The starting design is an 85-residue minibinder directed at a magnesium transporter from Halieaceae. The target sequence shown may be a single domain of that protein.

Target: MQRTTLMLELEPRQVKALLAFTRQVSRDEVKRLLGDDVDPEAVISALEEFHWQLASSGDREALELMSRYG

Starting design: SLVERIVKEAVKLKSEEEVQRLAQRVASLIKEDRIRKKVERGTAIYVSTILKLKQAGQEEEAAEILGIYAEFLRNLIREDRRLQQ

Co-folded model of the target and the binder:
């Protein structure tokens, strides 16, 4: 399996905004925004992995949201 | 309760190896595969974070993360049980 690895430095407000987006975004919204050529599940799963990676780094907001929503 | 027993064990761990073994054991209690994977990954993350905070002398922060971990477990165990209906 081919993977891309990134290292990011984000401000707390950027992290908070992205976590809120990840929690709320739906497949239908991705499809409306990006059209039929983008697999919505690929977007959703990437955002979920982002959430897990923030939790793994010790981010308090990510740990709290993960406990509530999975 | 089950969650209370797991949490009490979690605070006693001294190494990442013990964390991984706990994660596997707690996950084995979950019947639904999707939830079991989340429980294993999440337990490893939360308990490793607690271990690192305790090693750094940050006991209050560790206690806060422990409470969050307990909620994580309660919610996923509840969902697993619901799906067995």
């Amino acid at each position: 399996m081919q993977r891309t690895t990134l290292m990011l430095e984000l401000e707390p407000r950027q992290v908070k905004a992205l976590l809120a987006f990840t929690r709320q975004v739906s497949r239908d919204e991705v499809k409306r925004l990006l059209g039929d050529d983008v697999d919505p599940e690929a977007v959703i799963s990437a955002l979920e992995e982002f959430h897990w990676q923030l939790a793994s780094s010790g981010d308090r907001e990510a740990l709290e949201l993960m406990s509530r929503y999975g | 309760s089950l969650v209370e027993r797991i949490v009490k064990e979690a605070v006693k761990l001294k190494s990442e190896e013990e964390v991984q073994r706990l994660a596997q054991r707690v996950a084995s209690l979950i019947k639904e595969d999707r939830i079991r994977k989340k429980v294993e990954r999440g337990t490893a993350i939360y308990v490793s974070t607690i271990l690192k905070l305790k090693q750094a002398g940050q006991e209050e922060e560790a206690a806060e993360i422990l409470g969050i971990y307990a909620e994580f477990l309660r919610n996923l165990i509840r969902e697993d049980r619901r799906l067995q209906q």

All structures and outcomes here are computed predictions, untested by experiment.

The binder lays its third and fourth helices against a largely helical surface. On helix 3, K38, R41 and I45 gather around target W52, R41 pairs with target E49, and Y46 rests on target L63 and M66. On helix 4, E64 and I68 meet target R60, while F72 and N75 meet target S67. Each mutant carries substitutions in the binder and is compared with the parent sequence, the best design so far.

## Mutant 1: R41->K/E71->V

R41 forms a salt bridge with target E49 and lies against target W52, while E71, on helix 4, only grazes target S67. Predicted binding is much weaker, and no reliable pose emerges. Lysine keeps the charge but may lack the reach and flat guanidinium group that suit this site. The valine could also contribute.

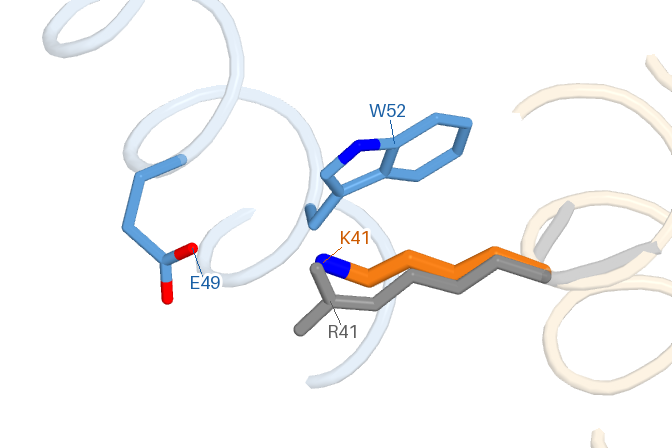
R41->K near target E49 and W52 (blue), with the old side chain in gray, the new in orange, and the old binder overlaid on the new pose. The close-ups each come from a single predicted structure, whose polar contacts are dashed; a bond that most other predictions lack is treated as absent in the text.

## Mutant 2: R41->E/Y46->F

Besides R41, this mutant replaces Y46, which touches target L63 and M66 and hydrogen-bonds to the backbone of target L63 and S67. The pair gives far weaker predicted binding and an uncertain placement. Glutamate may repel target E49, and phenylalanine has no hydroxyl to offer the backbone.

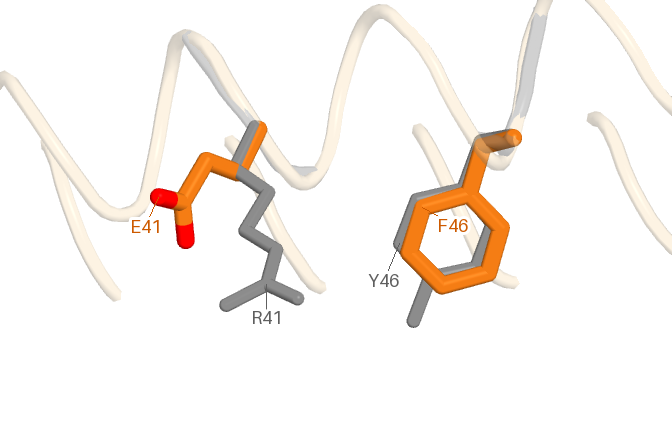
R41->E/Y46->F, with the old binder overlaid on the new pose.

## Mutant 3: I45->L/F72->Y

I45 nestles against target W52, A55 and S56, and F72 against target M66 and S67. Predicted binding falls sharply, leaving no trustworthy contacts to examine. Both changes are conservative, which suggests that at least one site is sensitive to shape, whether leucine's shifted branch or tyrosine's added hydroxyl.

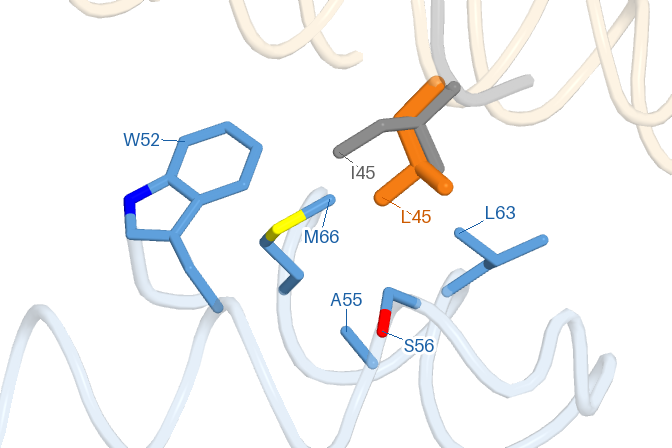
I45->L among target W52, A55, S56, L63 and M66.

## Mutant 4: R41->P/Y46->R

R41 ties helix 3 to target E49 and W52, and Y46 ties it to target L63, M66 and S67. The mutant is predicted to bind much more weakly, with no dependable pose. Proline may distort the helix, and arginine brings charge to a nonpolar patch.

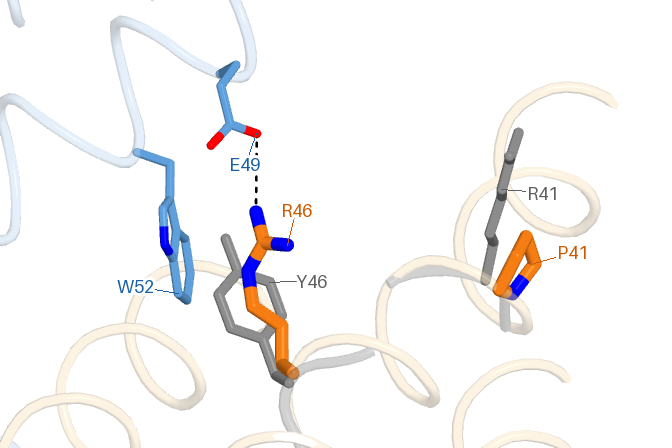
R41->P/Y46->R with target E49 and W52, the old binder overlaid on the new pose.

## Mutant 5: Y46->R/E71->A

Y46 supplies both packing and hydrogen bonds, whereas E71 scarcely reaches target S67. Again predicted binding is far weaker and the arrangement uncertain. The lost tyrosine is the likelier cause, given its larger role, but the two effects are not separated.

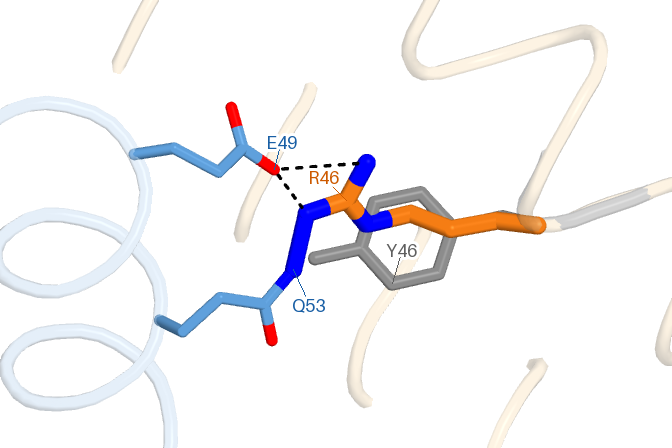
Y46->R with target E49 and Q53, the old binder overlaid on the new pose.

## Mutant 6: R41->M/F72->S

In the parent sequence, R41 engages target E49 and W52, and F72 covers target M66 and S67. Much weaker predicted binding follows, without a credible pose. Methionine cannot form a salt bridge and serine cannot fill the space of a ring, so both helices may lose their grip.

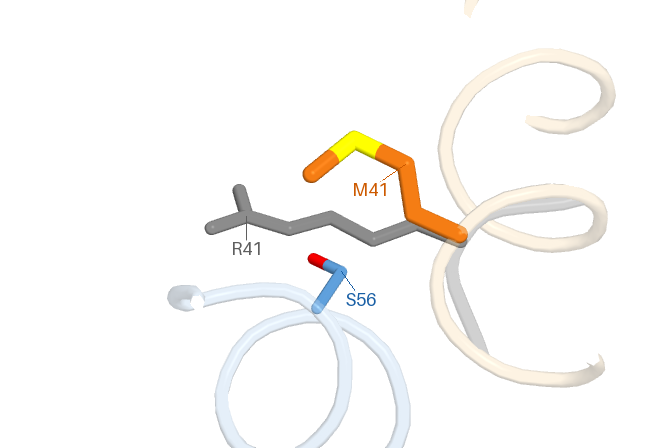
R41->M with target S56, the old binder overlaid on the new pose.

## Mutant 7: R41->M/F72->N

Methionine again replaces the partner of target E49, while asparagine replaces the ring on target M66. Predicted binding is far weaker here too, and the interface is unresolved. Asparagine may be too polar, although the shared methionine could explain both this result and the previous one.

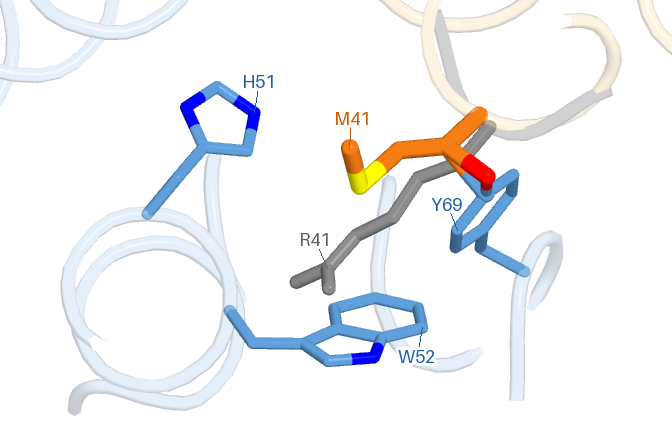
R41->M with target H51, W52 and Y69, the old binder overlaid on the new pose.

## Mutant 8: I68->W/F72->Q

I68 leans on target R60 and E64, one turn from where F72 meets target M66 and S67. The substitutions greatly weaken predicted binding, and the binder cannot be placed reliably. Tryptophan may be too bulky, or glutamine may be a poor partner for the target methionine.

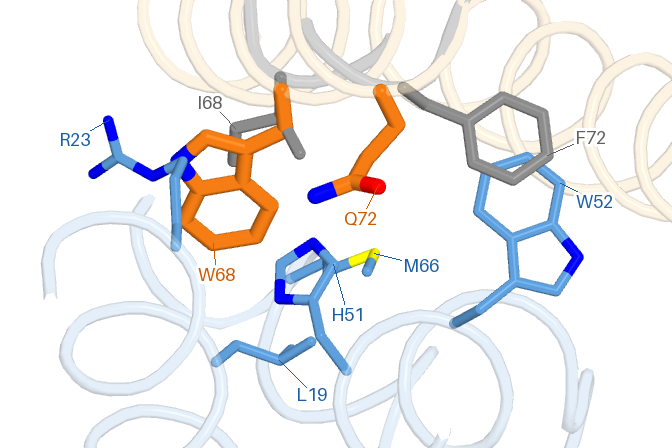
I68->W/F72->Q with target L19, R23, H51, W52 and M66, the old binder overlaid on the new pose.

## Mutant 9: S15->T/L76->K

Neither S15, in a loop, nor L76, on helix 4, makes lasting contact with the target. Predicted binding is stronger, and both substitutions enter the parent sequence.

K76 hydrogen-bonds to the backbone of target G70, the last residue of the chain shown. Nearby, I65 now rests on target R60, and I68 and F72 gain backbone hydrogen bonds with target S67. The long, amine-tipped lysine plausibly secures this end of helix 4. T15 still has no steady contact, though an indirect effect cannot be excluded.

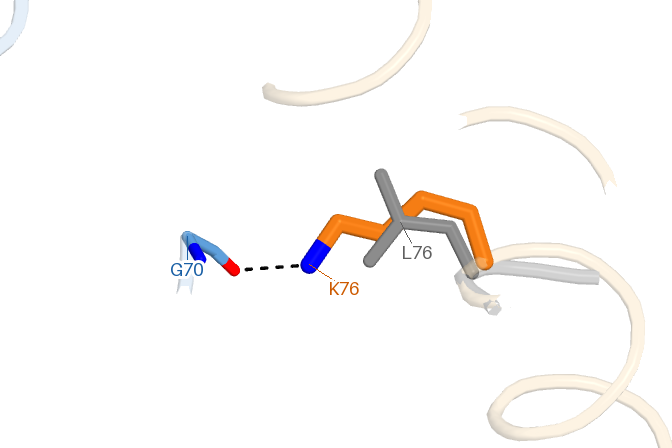
L76->K beside target G70.

## Mutant 10: I65->W/E71->S

I65 touches target R60 in the new parent sequence, and E71 brushes target S67. Predicted binding becomes much weaker, with no convincing pose. The large indole may crowd target R60, though the serine may share responsibility.

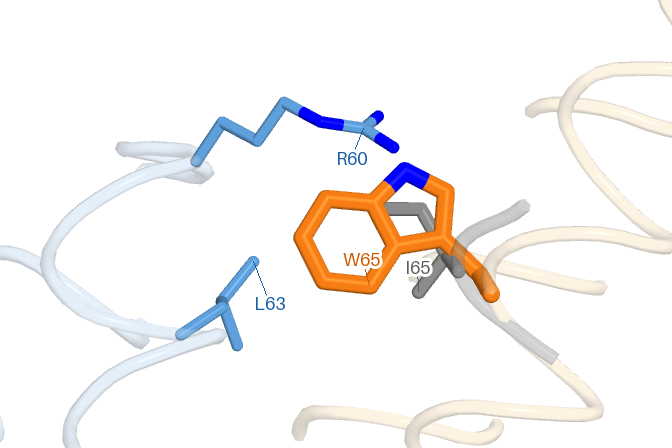
I65->W near target R60 and L63.

## Mutant 11: I68->R/K76->S

I68 contacts target E64 and S67, while K76 holds the backbone of target G70. This mutant has weaker predicted binding.

Binder R68 forms a salt bridge with target E64 but also approaches the like charge of target R68, and S76 makes no lasting contact. Y46 and E71 gain contacts with target S67, while F72 loses its hydrogen bond there and binder E64 loses its salt bridge to target R60. Repulsion and the lost bonds probably outweigh the new ion pair.

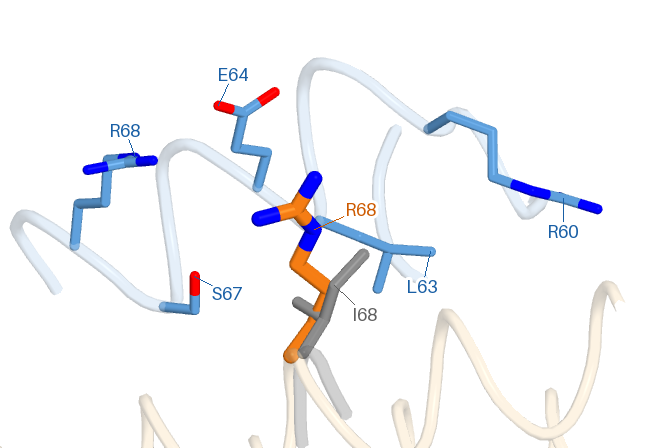
I68->R among target R60, L63, E64, S67 and R68.

## Mutant 12: R41->K/F72->V

R41 spans target E49 and W52, and F72 sits on target M66 and S67. Predicted binding drops steeply, and the pose is unreliable. Both replacements are shorter, so either may fall short of its partners.

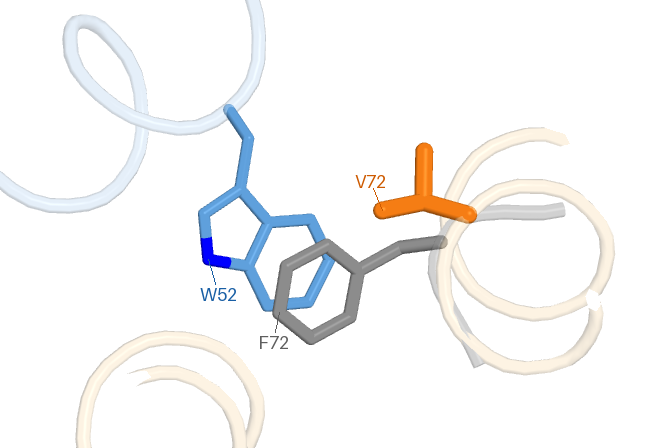
F72->V with target W52, the old binder overlaid on the new pose.

## Mutant 13: R41->K/N75->S

Here the arginine paired with target E49 changes along with N75, which hydrogen-bonds to the backbone of target S67. The result is far weaker predicted binding, with no well-defined interface. Every mutant containing K41 fares similarly, suggesting that charge alone is insufficient, although none tests lysine by itself.

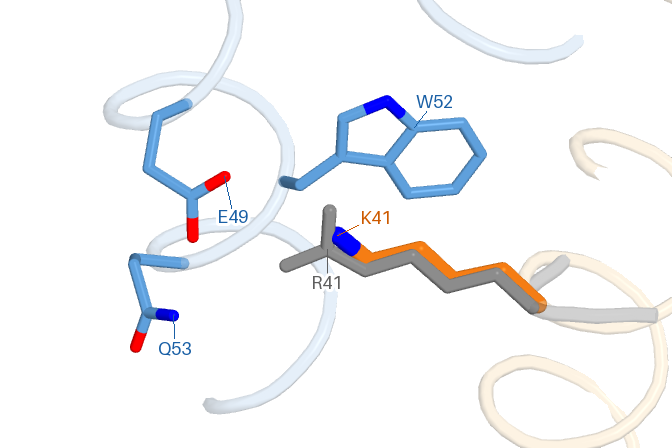
R41->K near target E49, W52 and Q53.

## Mutant 14: I45->F/E71->T

I45 fits against target W52, A55 and S56, while E71 skims target S67. Binding is predicted to be much weaker, and the geometry is uncertain. Together with the leucine mutant, this suggests that the site prefers isoleucine's shape to other hydrophobic shapes, though each mutant carries a second change.

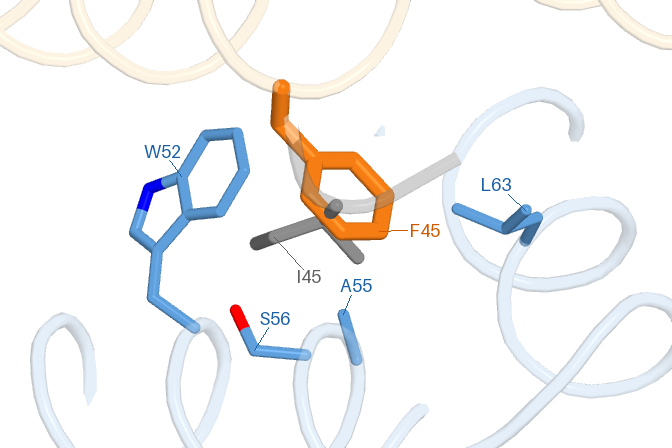
I45->F among target W52, A55, S56 and L63.

## Mutant 15: R41->Y/E64->Y

Binder R41 and E64 form salt bridges with target E49 and R60, respectively. With tyrosines in their place, predicted binding is far weaker and no firm pose is found. Neither ion pair can survive, and earlier mutants make the loss of R41 a plausible cause.

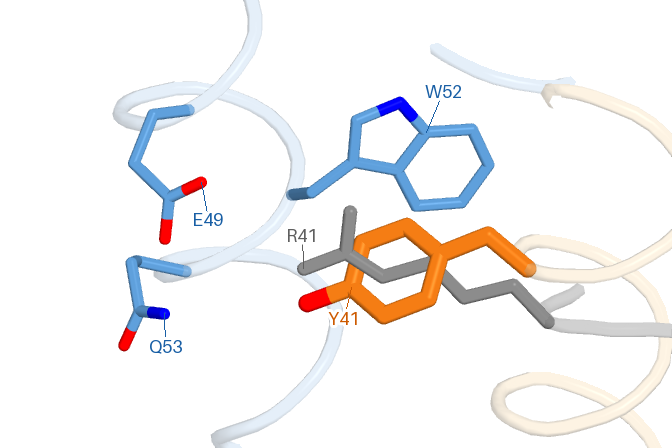
R41->Y near target E49, W52 and Q53.

## Mutant 16: E64->R/I68->Y

Binder E64 pairs with target R60, while I68 lies against target E64 and shares a backbone hydrogen bond with target S67. Predicted binding is much stronger, and both substitutions are kept.

Y68 lies across target L63 and E64, whereas R64 has no lasting target contact. Binder E61 takes over from I65 against target R60, I45 reaches target M66, and E71 hydrogen-bonds to target S67 as F72 loses its bond there. The tyrosine ring probably broadens the packing without placing a charge near target R68. R64 might help by releasing target R60 to E61, so neither substitution can take sole credit.

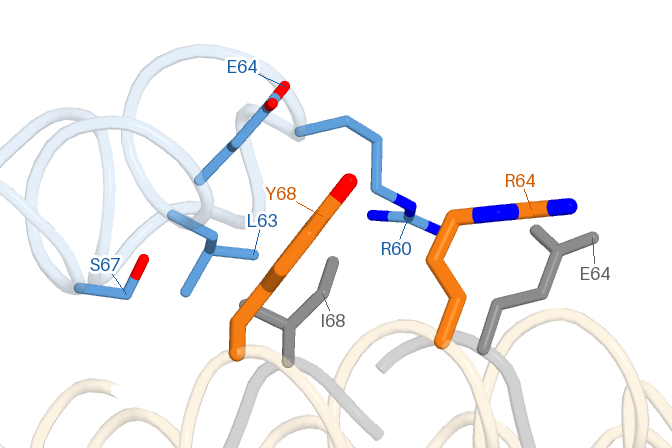
E64->R/I68->Y with target R60, L63, E64 and S67.

## What the target favors

The best design is mutant 16, which carries S15->T/E64->R/I68->Y/L76->K and has much stronger predicted binding than the starting design.

Final design: SLVERIVKEAVKLKTEEEVQRLAQRVASLIKEDRIRKKVERGTAIYVSTILKLKQAGQEEEAARILGYYAEFLRNKIREDRRLQQ

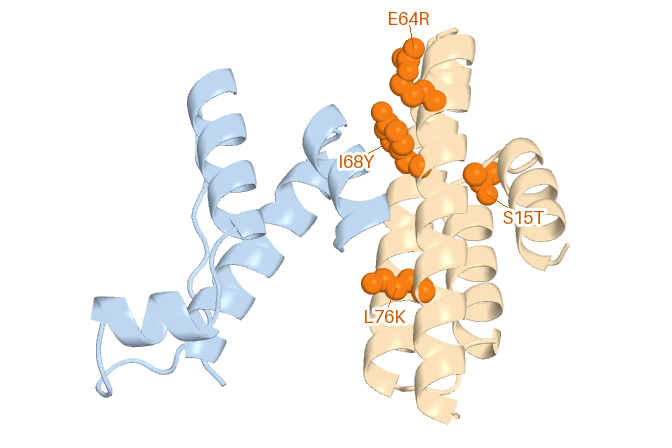
The final complex, with the target in pale blue, the binder in pale orange, and side chains that differ from the start as orange spheres.

The final interface is modelled with confidence, but because substitutions come in pairs, preferences at single positions remain inferences.

On helix 3, the predictions favor arginine at 41 for target E49 and W52, isoleucine at 45 for the surface around target W52 and A55, and tyrosine at 46 to combine packing with hydrogen bonds to the target backbone. K38 adds a salt bridge to target E48, and L53 touches target R60.

On helix 4, they favor tyrosine at 68 over target L63 and E64, accompanied by arginine at 64. They also favor phenylalanine at 72 against target W52, M66 and S67. Polar side chains complete the interface, with E61 pairing with target R60, E71 and N75 bonding to target S67, and K76 reaching target G70.

The predictions argue against replacing R41, I45, Y46 or F72, even conservatively, and against tryptophan at 65 or 68, positive charge at 68, and short side chains at 75 or 76.